# Substitutions in a minibinder against a type-4 uracil-DNA glycosylase

The target was the type-4 uracil-DNA glycosylase from Betaproteobacteria.

Target sequence: MGLAPIWRLRTRNSAVEKPSEGGWIELKQSVSGCVSCGLHKTRTQTVFGVGDENADWMLIGEAPGAEEDRLGDPFVGQAGRLLDNMLAAVGLRRGENVYIANVLKCRPPGNRNPQPEEVAKCTPHLLRQIEFVRPKLILALGRFAAQTLLNTDASIASLRGRLHRYAGVPLIVTYHPAYLLRTLPDKAKAWEDLVFARKTMASLISG

Starting binder sequence: QLTFEELRERFGPIFEEVFEEYKARTGVTLSAEELAELEEFQNSLLPLFQGVEDPADARQLMQEFIKTFMRSQ

Folding the sequences together gives this model.
């Protein structure tokens, strides 16, 4: 079976671009057993993603932390609880038209920064998830996710408030919740980003 | 996790205090319509105060939200 390359998602058509349901199950199994990078040696389990598999909203963070590695779901630690509160502040809820994933599916030991080889080996999984979920808007959470998806060194400050694209999908950048736990005043900036994302989504649905 | 009403009860008075300080410092006055908009703005923010235990942190965050609101006026 030939798989279409993910970069061909630029023209969205549900009959052409959405993989079969068997393809999603196959992807879950492939990620669960993945040994493509060295992180499999230190993980407890992979963290595939969670939420509405037909969501309009897709939130993309950096990598699993300790709680995510242990429990098998993304954003279930302290940063994940803040993320849920951020969503609630703009009338969104985990699992209701929202899908959550990370660039990496495996926890880096000691929560160190991801390495380029790990990203290169793991990014194909994320691209397949985007192909299947077919979100209308991506929210990139934090510097690492934003810089990786946009292939840039630009700061969060310069990337915020603008509409970007990844894999043919509109993308908005905001701060990672873990950063906001340590820098509470910037929650106001993150809230601005979420309001911008809501306005953008409303435009995308109507158009 | 505090309920919406618990958040409002805990943080509402602090927000009012911080806004009065802002008015005293800047000399700004708001119309009745702008005050109603501010109240709606405050209510939408309350989930972001979950787990904020230090009153100084709460005040600092409220100062940033007030700046954000005022820029939009």
């Amino acid at each position: 079976m030939g798989l279409a390359p993910i970069w061909r998602l630029r023209t969205r058509n549900s009959a052409v671009e959405k993989p079969s349901e068997g393809g999603w199950i196959e992807l879950k199994q492939s990620v669960s057993g993945c040994v493509s990078c060295g992180l499999h040696k230190t993980r407890t389990q992979t963290v595939f993603g969670v939420g509405d598999e037909n969501a309009d909203w897709m939130l993309i963070g950096e990598a699993p932390g300790a709680e995510e590695d242990r429990l098998g779901d993304p954003f279930v630690g302290q940063a994940g609880r803040l993320l849920d509160n951020m969503l609630a502040a703009v009338g969104l809820r985990r699992g209701e038209n929202v899908y959550i994933a990370n660039v990496l599916k495996c926890r880096p030991p000691g929560n160190r920064n991801p390495q380029p080889e790990e990203v290169a080996k793991c990014t194909p999984h994320l691209l397949r998830q985007i192909e299947f979920v077919r979100p209308k808007l991506i929210l990139a959470l934090g510097r690492f996710a934003a810089q990786t998806l946009l292939n840039t060194d630009a700061s969060i400050a310069s990337l915020r408030g603008r509409l970007h694209r990844y894999a043919g999908v509109p993308l908005i950048v905001t701060y990672h919740p873990a950063y906001l736990l340590r820098t509470l005043p910037d929650k106001a900036k993150a809230w601005e980003d979420l309001v911008f994302a809501r306005k953008t989504m409303a435009s995308l649905i109507s158009g | 996790q505090l309920t919406f009403e618990e958040l409002r009860e805990r943080f509402g008075p602090i927000f009012e205090e911080v806004f009065e300080e802002y008015k005293a410092r800047t000399g700004v006055t708001l119309s009745a319509e702008e005050l109603a908009e501010l109240e709606e703005f405050q209510n939408s923010l309350l989930p972001l105060f979950q787990g904020v235990e230090d009153p100084a942190d709460a005040r600092q965050l409220m100062q940033e939200f007030i700046k954000t609101f005022m820029r939009s006026q």

All structures, and the direction of every change in binding, were computed predictions that no measurement confirmed.

## Step 1: F41M

With F41M, in the binder's second helix, the modelled interface improved, and this variant became the current lead. Both phenylalanine and methionine lay against target Trp191, so the contacts alone did not explain the gain. The flexible methionine may have fitted the indole ring more comfortably.

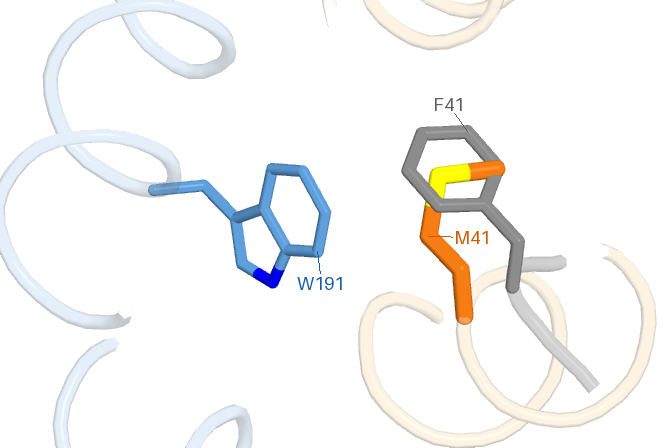
F41M beside target Trp191, with the old side chain in gray, the new one in orange and the target in blue. These views use one predicted model apiece and draw its polar contacts as dashes; the text follows the consensus of the predictions, so the two can differ.

## Step 2: E64G

E64G, in the third helix, made the modelled interface deteriorate sharply and was dropped. Glu64 had rested on target Pro185, whereas glycine only grazed target Ala188. Binder Val52 and Leu61 also lost their respective contacts with target Leu184 and Pro185, suggesting that glycine, a poor helix former, loosened the whole region.

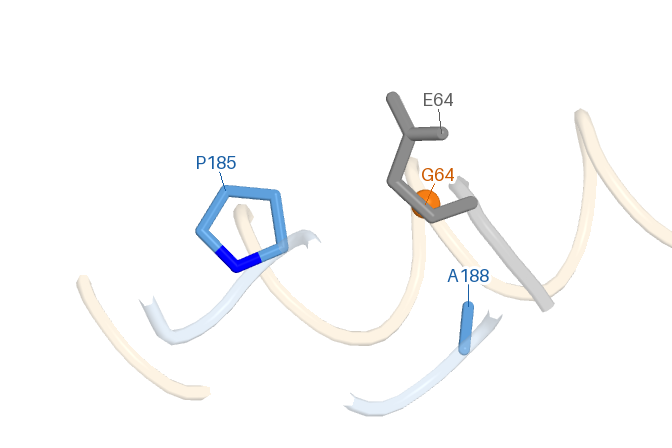
E64G with target Pro185 and Ala188.

## Step 3: E64K and T68V

When E64K and T68V were combined in the third helix, the modelled interface deteriorated greatly, and the pair was rejected. Lys64 still met target Pro185, and Val68 retained target Trp191 and Glu192. Elsewhere, binder Leu48 gained target Asn85 while binder Pro47 lost target Ala88. These small shifts neither explained the result nor singled out either substitution.

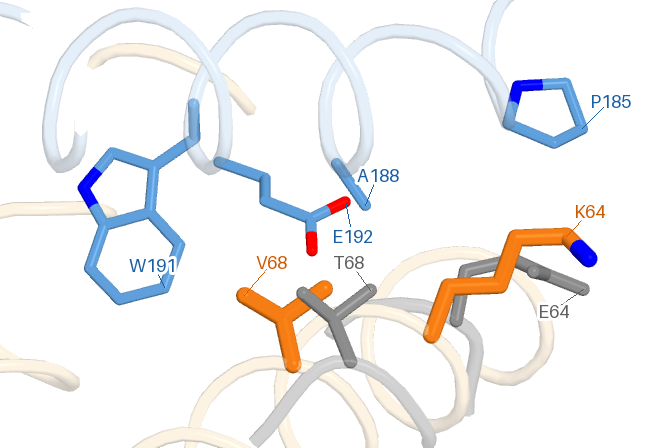
T68V and E64K with target Pro185, Ala188, Trp191 and Glu192.

## Step 4: F65N

The modelled interface deteriorated severely with F65N, also in the third helix, so phenylalanine stayed. Its ring had covered target Lys187, Ala188 and Trp191, and the variant could not be placed reliably on the target. A small polar amide was probably unable to replace that broad nonpolar surface.

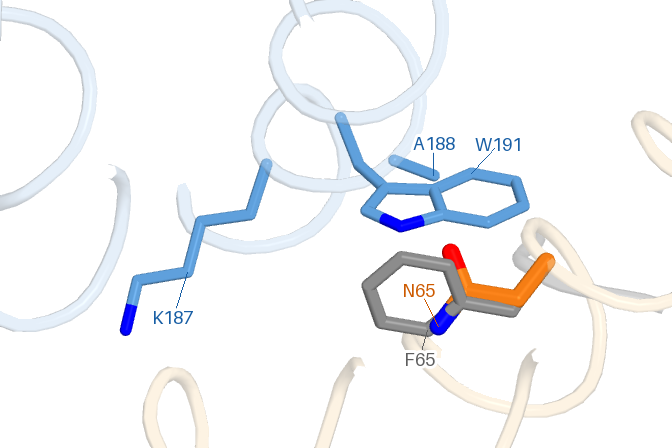
F65N, laid onto the earlier design's pose, with target Lys187, Ala188 and Trp191.

## Step 5: F65H

F65H, at the same position, brought a large deterioration of the modelled interface and was discarded. Histidine still reached target Ala188 and Trp191 but no longer Lys187. Taken with the asparagine result, this suggested that the site needed phenylalanine's size and hydrophobicity, beyond simply having a ring.

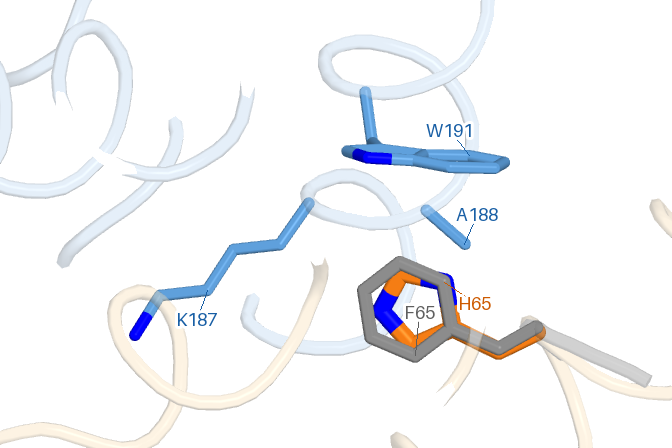
F65H with target Lys187, Ala188 and Trp191.

## Step 6: S44F

After S44F, in the second helix, the modelled interface deteriorated markedly, and serine was retained. Ser44 had only brushed target Ala89 and Trp191, while phenylalanine settled against Ala89. That firmer contact did not account for the loss, though the ring may have been too bulky here.

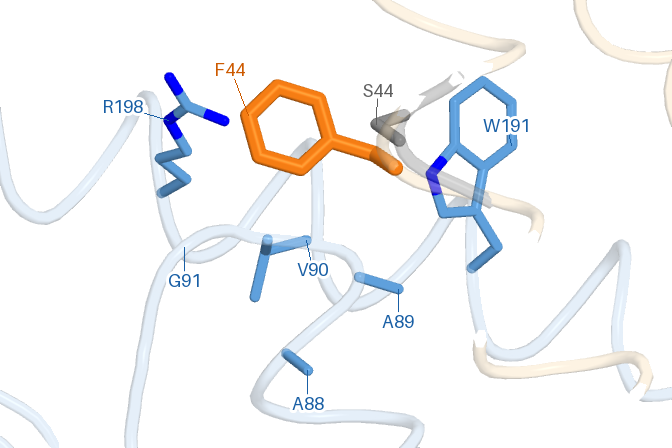
S44F with nearby target residues, including Ala89, Trp191 and Arg198.

## Step 7: L48E

L48E, late in the second helix, caused the modelled interface to deteriorate steeply and was rejected. Leu48 had nestled among target Met86, Ala89 and Trp191, with a backbone hydrogen bond to target Lys187. No dependable binding arrangement emerged with glutamate, plausibly because burying a charge among those nonpolar side chains was too costly.

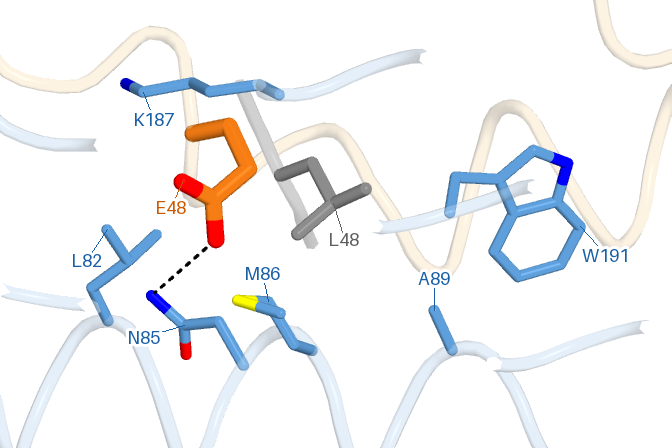
L48E with target Leu82, Asn85, Met86, Ala89, Lys187 and Trp191.

## Step 8: E64P

A severe deterioration of the modelled interface followed E64P, leaving the current lead unchanged. Glutamate had contacted target Pro185, but the proline variant's position on the target was uncertain. Proline lacks the backbone amide hydrogen that a helix relies on, so it probably distorted the third helix.

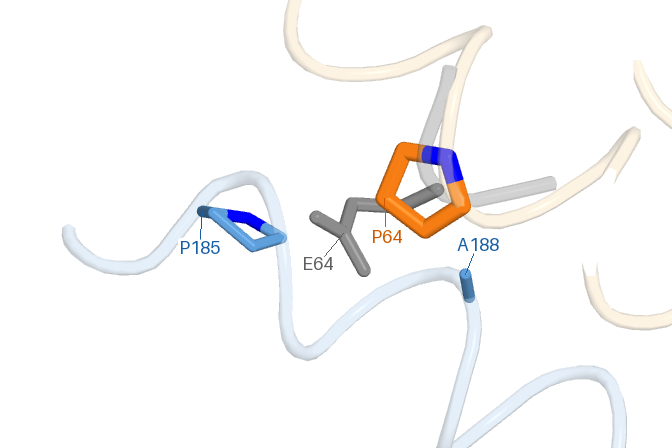
E64P with target Pro185 and Ala188.

## Step 9: D57V

With D57V, early in the third helix, the modelled interface deteriorated, and aspartate was kept. Both side chains touched target Leu184, so the contacts offered no explanation. Valine's nonpolar surface might have seemed a good match for leucine, but its branching near the backbone may have suited the helix poorly.

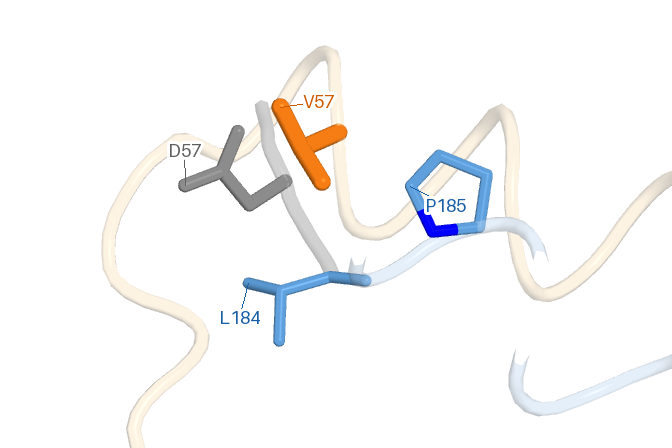
D57V with target Leu184 and Pro185.

## Step 10: L61F

L61F, one turn further along, made the modelled interface deteriorate greatly and was set aside. Leu61 had fitted against target Pro185 and Lys187, whereas the variant gave no trustworthy complex. Since both residues are hydrophobic, the larger, rigid ring was the likely problem.

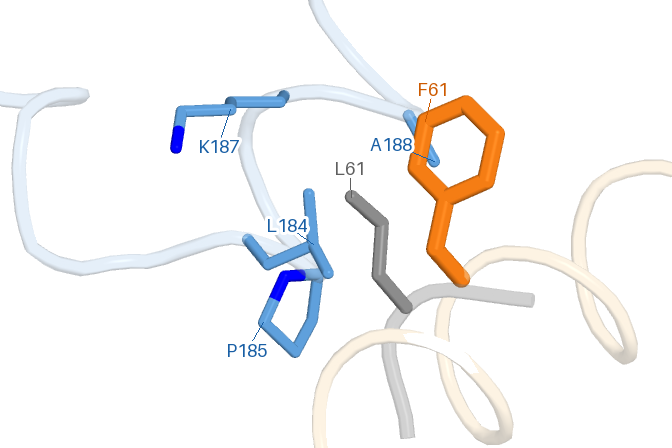
L61F with target Leu184, Pro185, Lys187 and Ala188.

## Step 11: Q50R and R71E

This step paired Q50R, in the loop after the second helix, with R71E in the third, and the modelled interface deteriorated sharply. Neither was kept. Arg50 preserved glutamine's contact with target Asn85 and added a hydrogen bond to it. Arg71's salt bridge to target Glu192 vanished, and Glu71 found no stable partner. Target Trp191 gained a hydrogen bond from binder Ser44 but lost binder Thr68. The charge reversal was a plausible cause, although it was never tested alone.

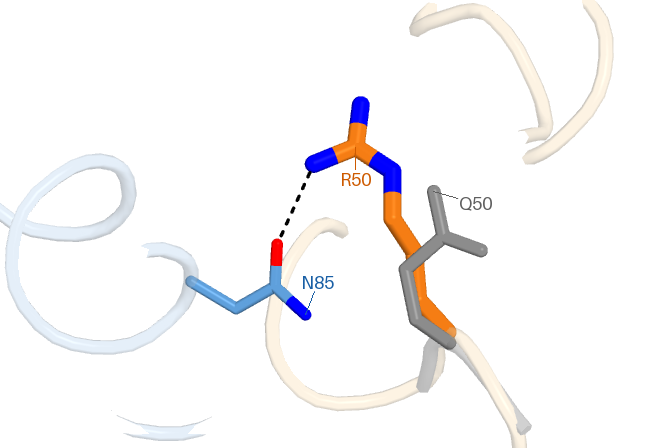
Q50R with target Asn85.

## Step 12: Q1F and E64K

Combining Q1F, at the binder's N-terminus, with E64K led the modelled interface to deteriorate severely, and both were dropped. Gln1 had only skimmed target Arg81 and Asn85, while Glu64 had leaned on target Pro185. The variant could not be positioned with confidence, so there were no reliable new contacts to implicate either substitution.

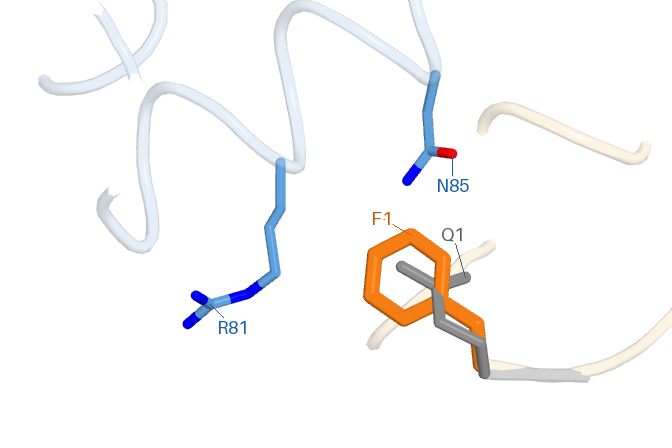
Q1F, laid onto the earlier design's pose, with target Arg81 and Asn85.

## Step 13: E64R

The modelled interface deteriorated markedly with E64R, which was rejected. Arginine maintained the contact with target Pro185 but brought a positive charge close to target Lys189, and binder Arg71 lost its salt bridge to target Glu192. These electrostatic costs apparently outweighed new contacts from binder Ser44 to target Ala89 and from binder Leu48 to target Asn85.

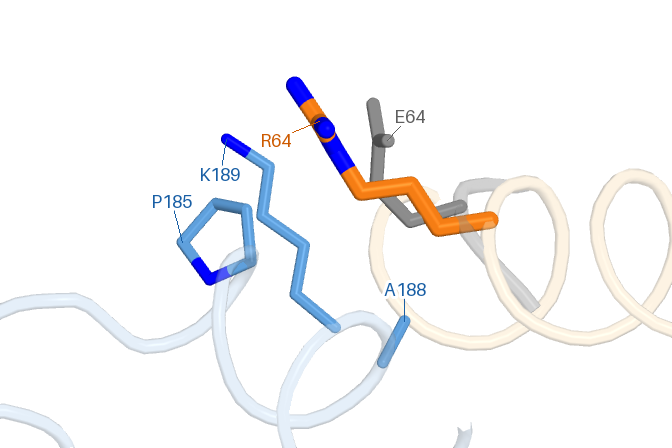
E64R with target Pro185, Ala188 and Lys189.

## Step 14: E64R and T68K

E64R together with T68K made the modelled interface deteriorate, and the current lead stood. Arg64 still touched target Pro185. Where Thr68 had met target Trp191 and Glu192, Lys68 lay along target Ala188, Lys189 and Glu192, forming a salt bridge with the last. Binder Arg71 again lost its own bridge, and the replacement may explain why the setback was smaller than with E64R alone.

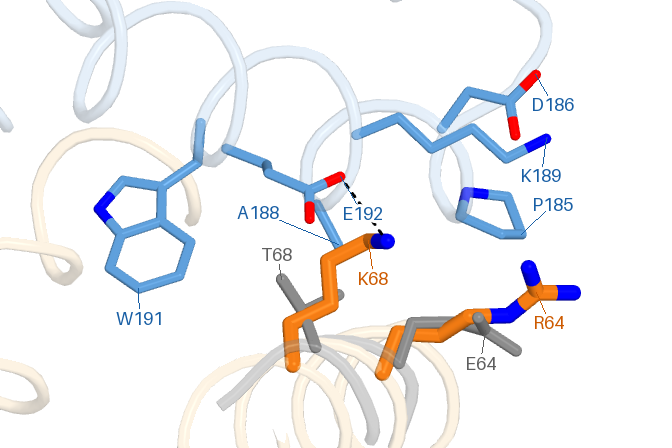
T68K and E64R with target residues including Pro185, Lys189, Trp191 and Glu192.

## Step 15: L45I and T68V

With L45I in the second helix and T68V in the third, the modelled interface improved, and both joined F41M in the current lead. Leu45 had scarcely reached target Trp191, whereas isoleucine sat against it. Val68 kept threonine's contacts with target Trp191 and Glu192 and added Ala188, although binder Phe65 lost target Lys187. Better nonpolar packing around the tryptophan was a reasonable interpretation, but this step did not separate the two contributions.

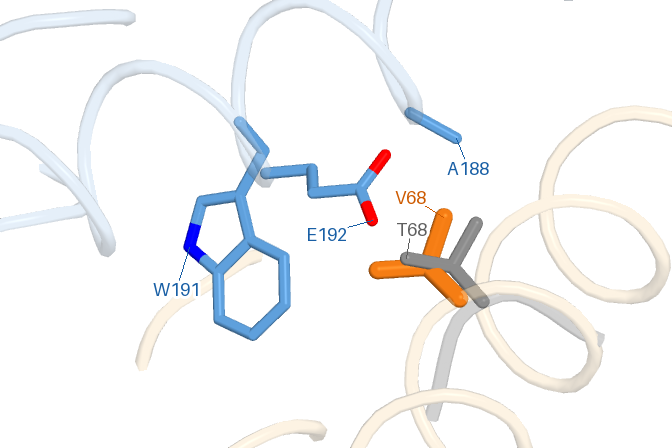
T68V with target Ala188, Trp191 and Glu192.

## Step 16: E64K

Made alone on the current lead, E64K caused the modelled interface to deteriorate and was not adopted. Lysine touched target Pro185 just as glutamate had, so the contacts did not explain the loss. As with arginine, a positive charge may have been unwelcome in the vicinity of target Lys189.

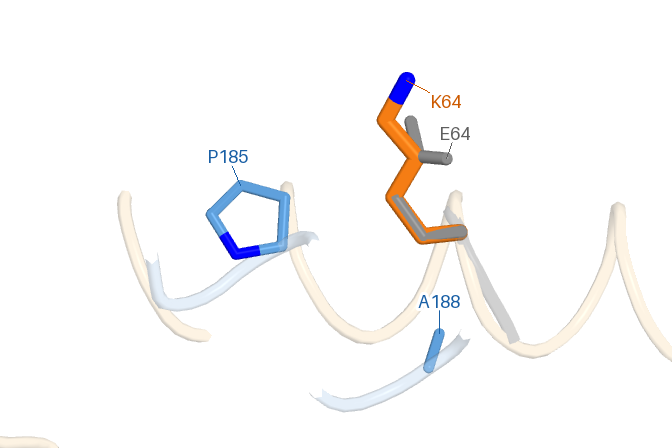
E64K with target Pro185 and Ala188.

## Step 17: Q60A

Q60A, in the third helix, left the modelled interface essentially unchanged, so glutamine remained. Alanine gave up the contact with target Pro185 without forming a lasting replacement, and binder Leu61 lost target Leu184. Neither contact seemed to contribute much.

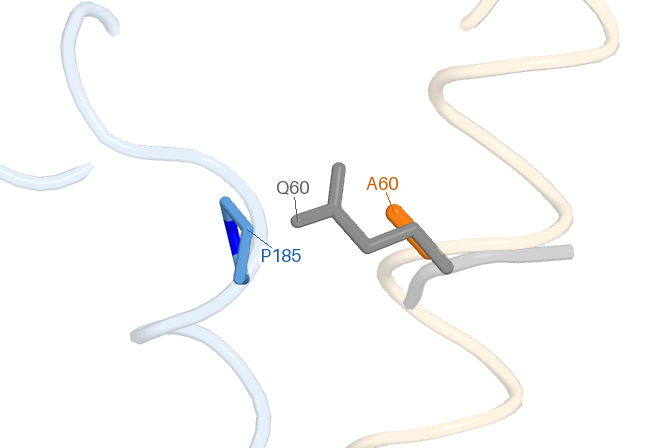
Q60A with target Pro185.

## The final design: F41M, L45I and T68V

The best design carried F41M, L45I and T68V. Its modelled interface was greatly improved over the start and was predicted with confidence.

Final binder sequence: QLTFEELRERFGPIFEEVFEEYKARTGVTLSAEELAELEEMQNSILPLFQGVEDPADARQLMQEFIKVFMRSQ

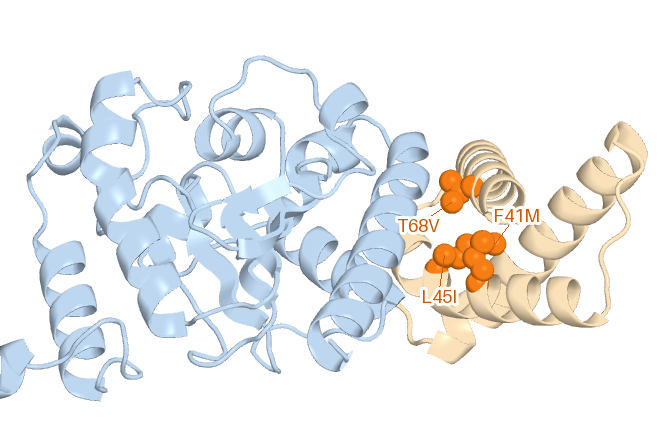
The final complex, with the target in pale blue, the binder in pale orange and the side chains changed by F41M, L45I and T68V as orange spheres.

## What the target wanted from a binder

The predictions favored closely fitted nonpolar side chains around target Trp191, supplied by binder Met41, Ile45, Leu48, Phe65 and Val68. Leu48 also reached target Met86 and Ala89, beside binder Pro47 on target Asn85 and Ala88. Against target Leu184, Pro185 and Lys187, leucine was preferred at binder position 61.

Among the binder's charged residues, Glu64 outperformed every replacement tried, and every variant seen to lose the salt bridge from Arg71 to target Glu192 fared worse. Binder Gln60 appeared dispensable.

The predictions argued against polar or charged replacements at binder positions 48 and 65, phenylalanine at 44 or 61, valine at 57, and glycine, proline or a positive charge at 64. Added contacts alone did not guarantee better predicted binding.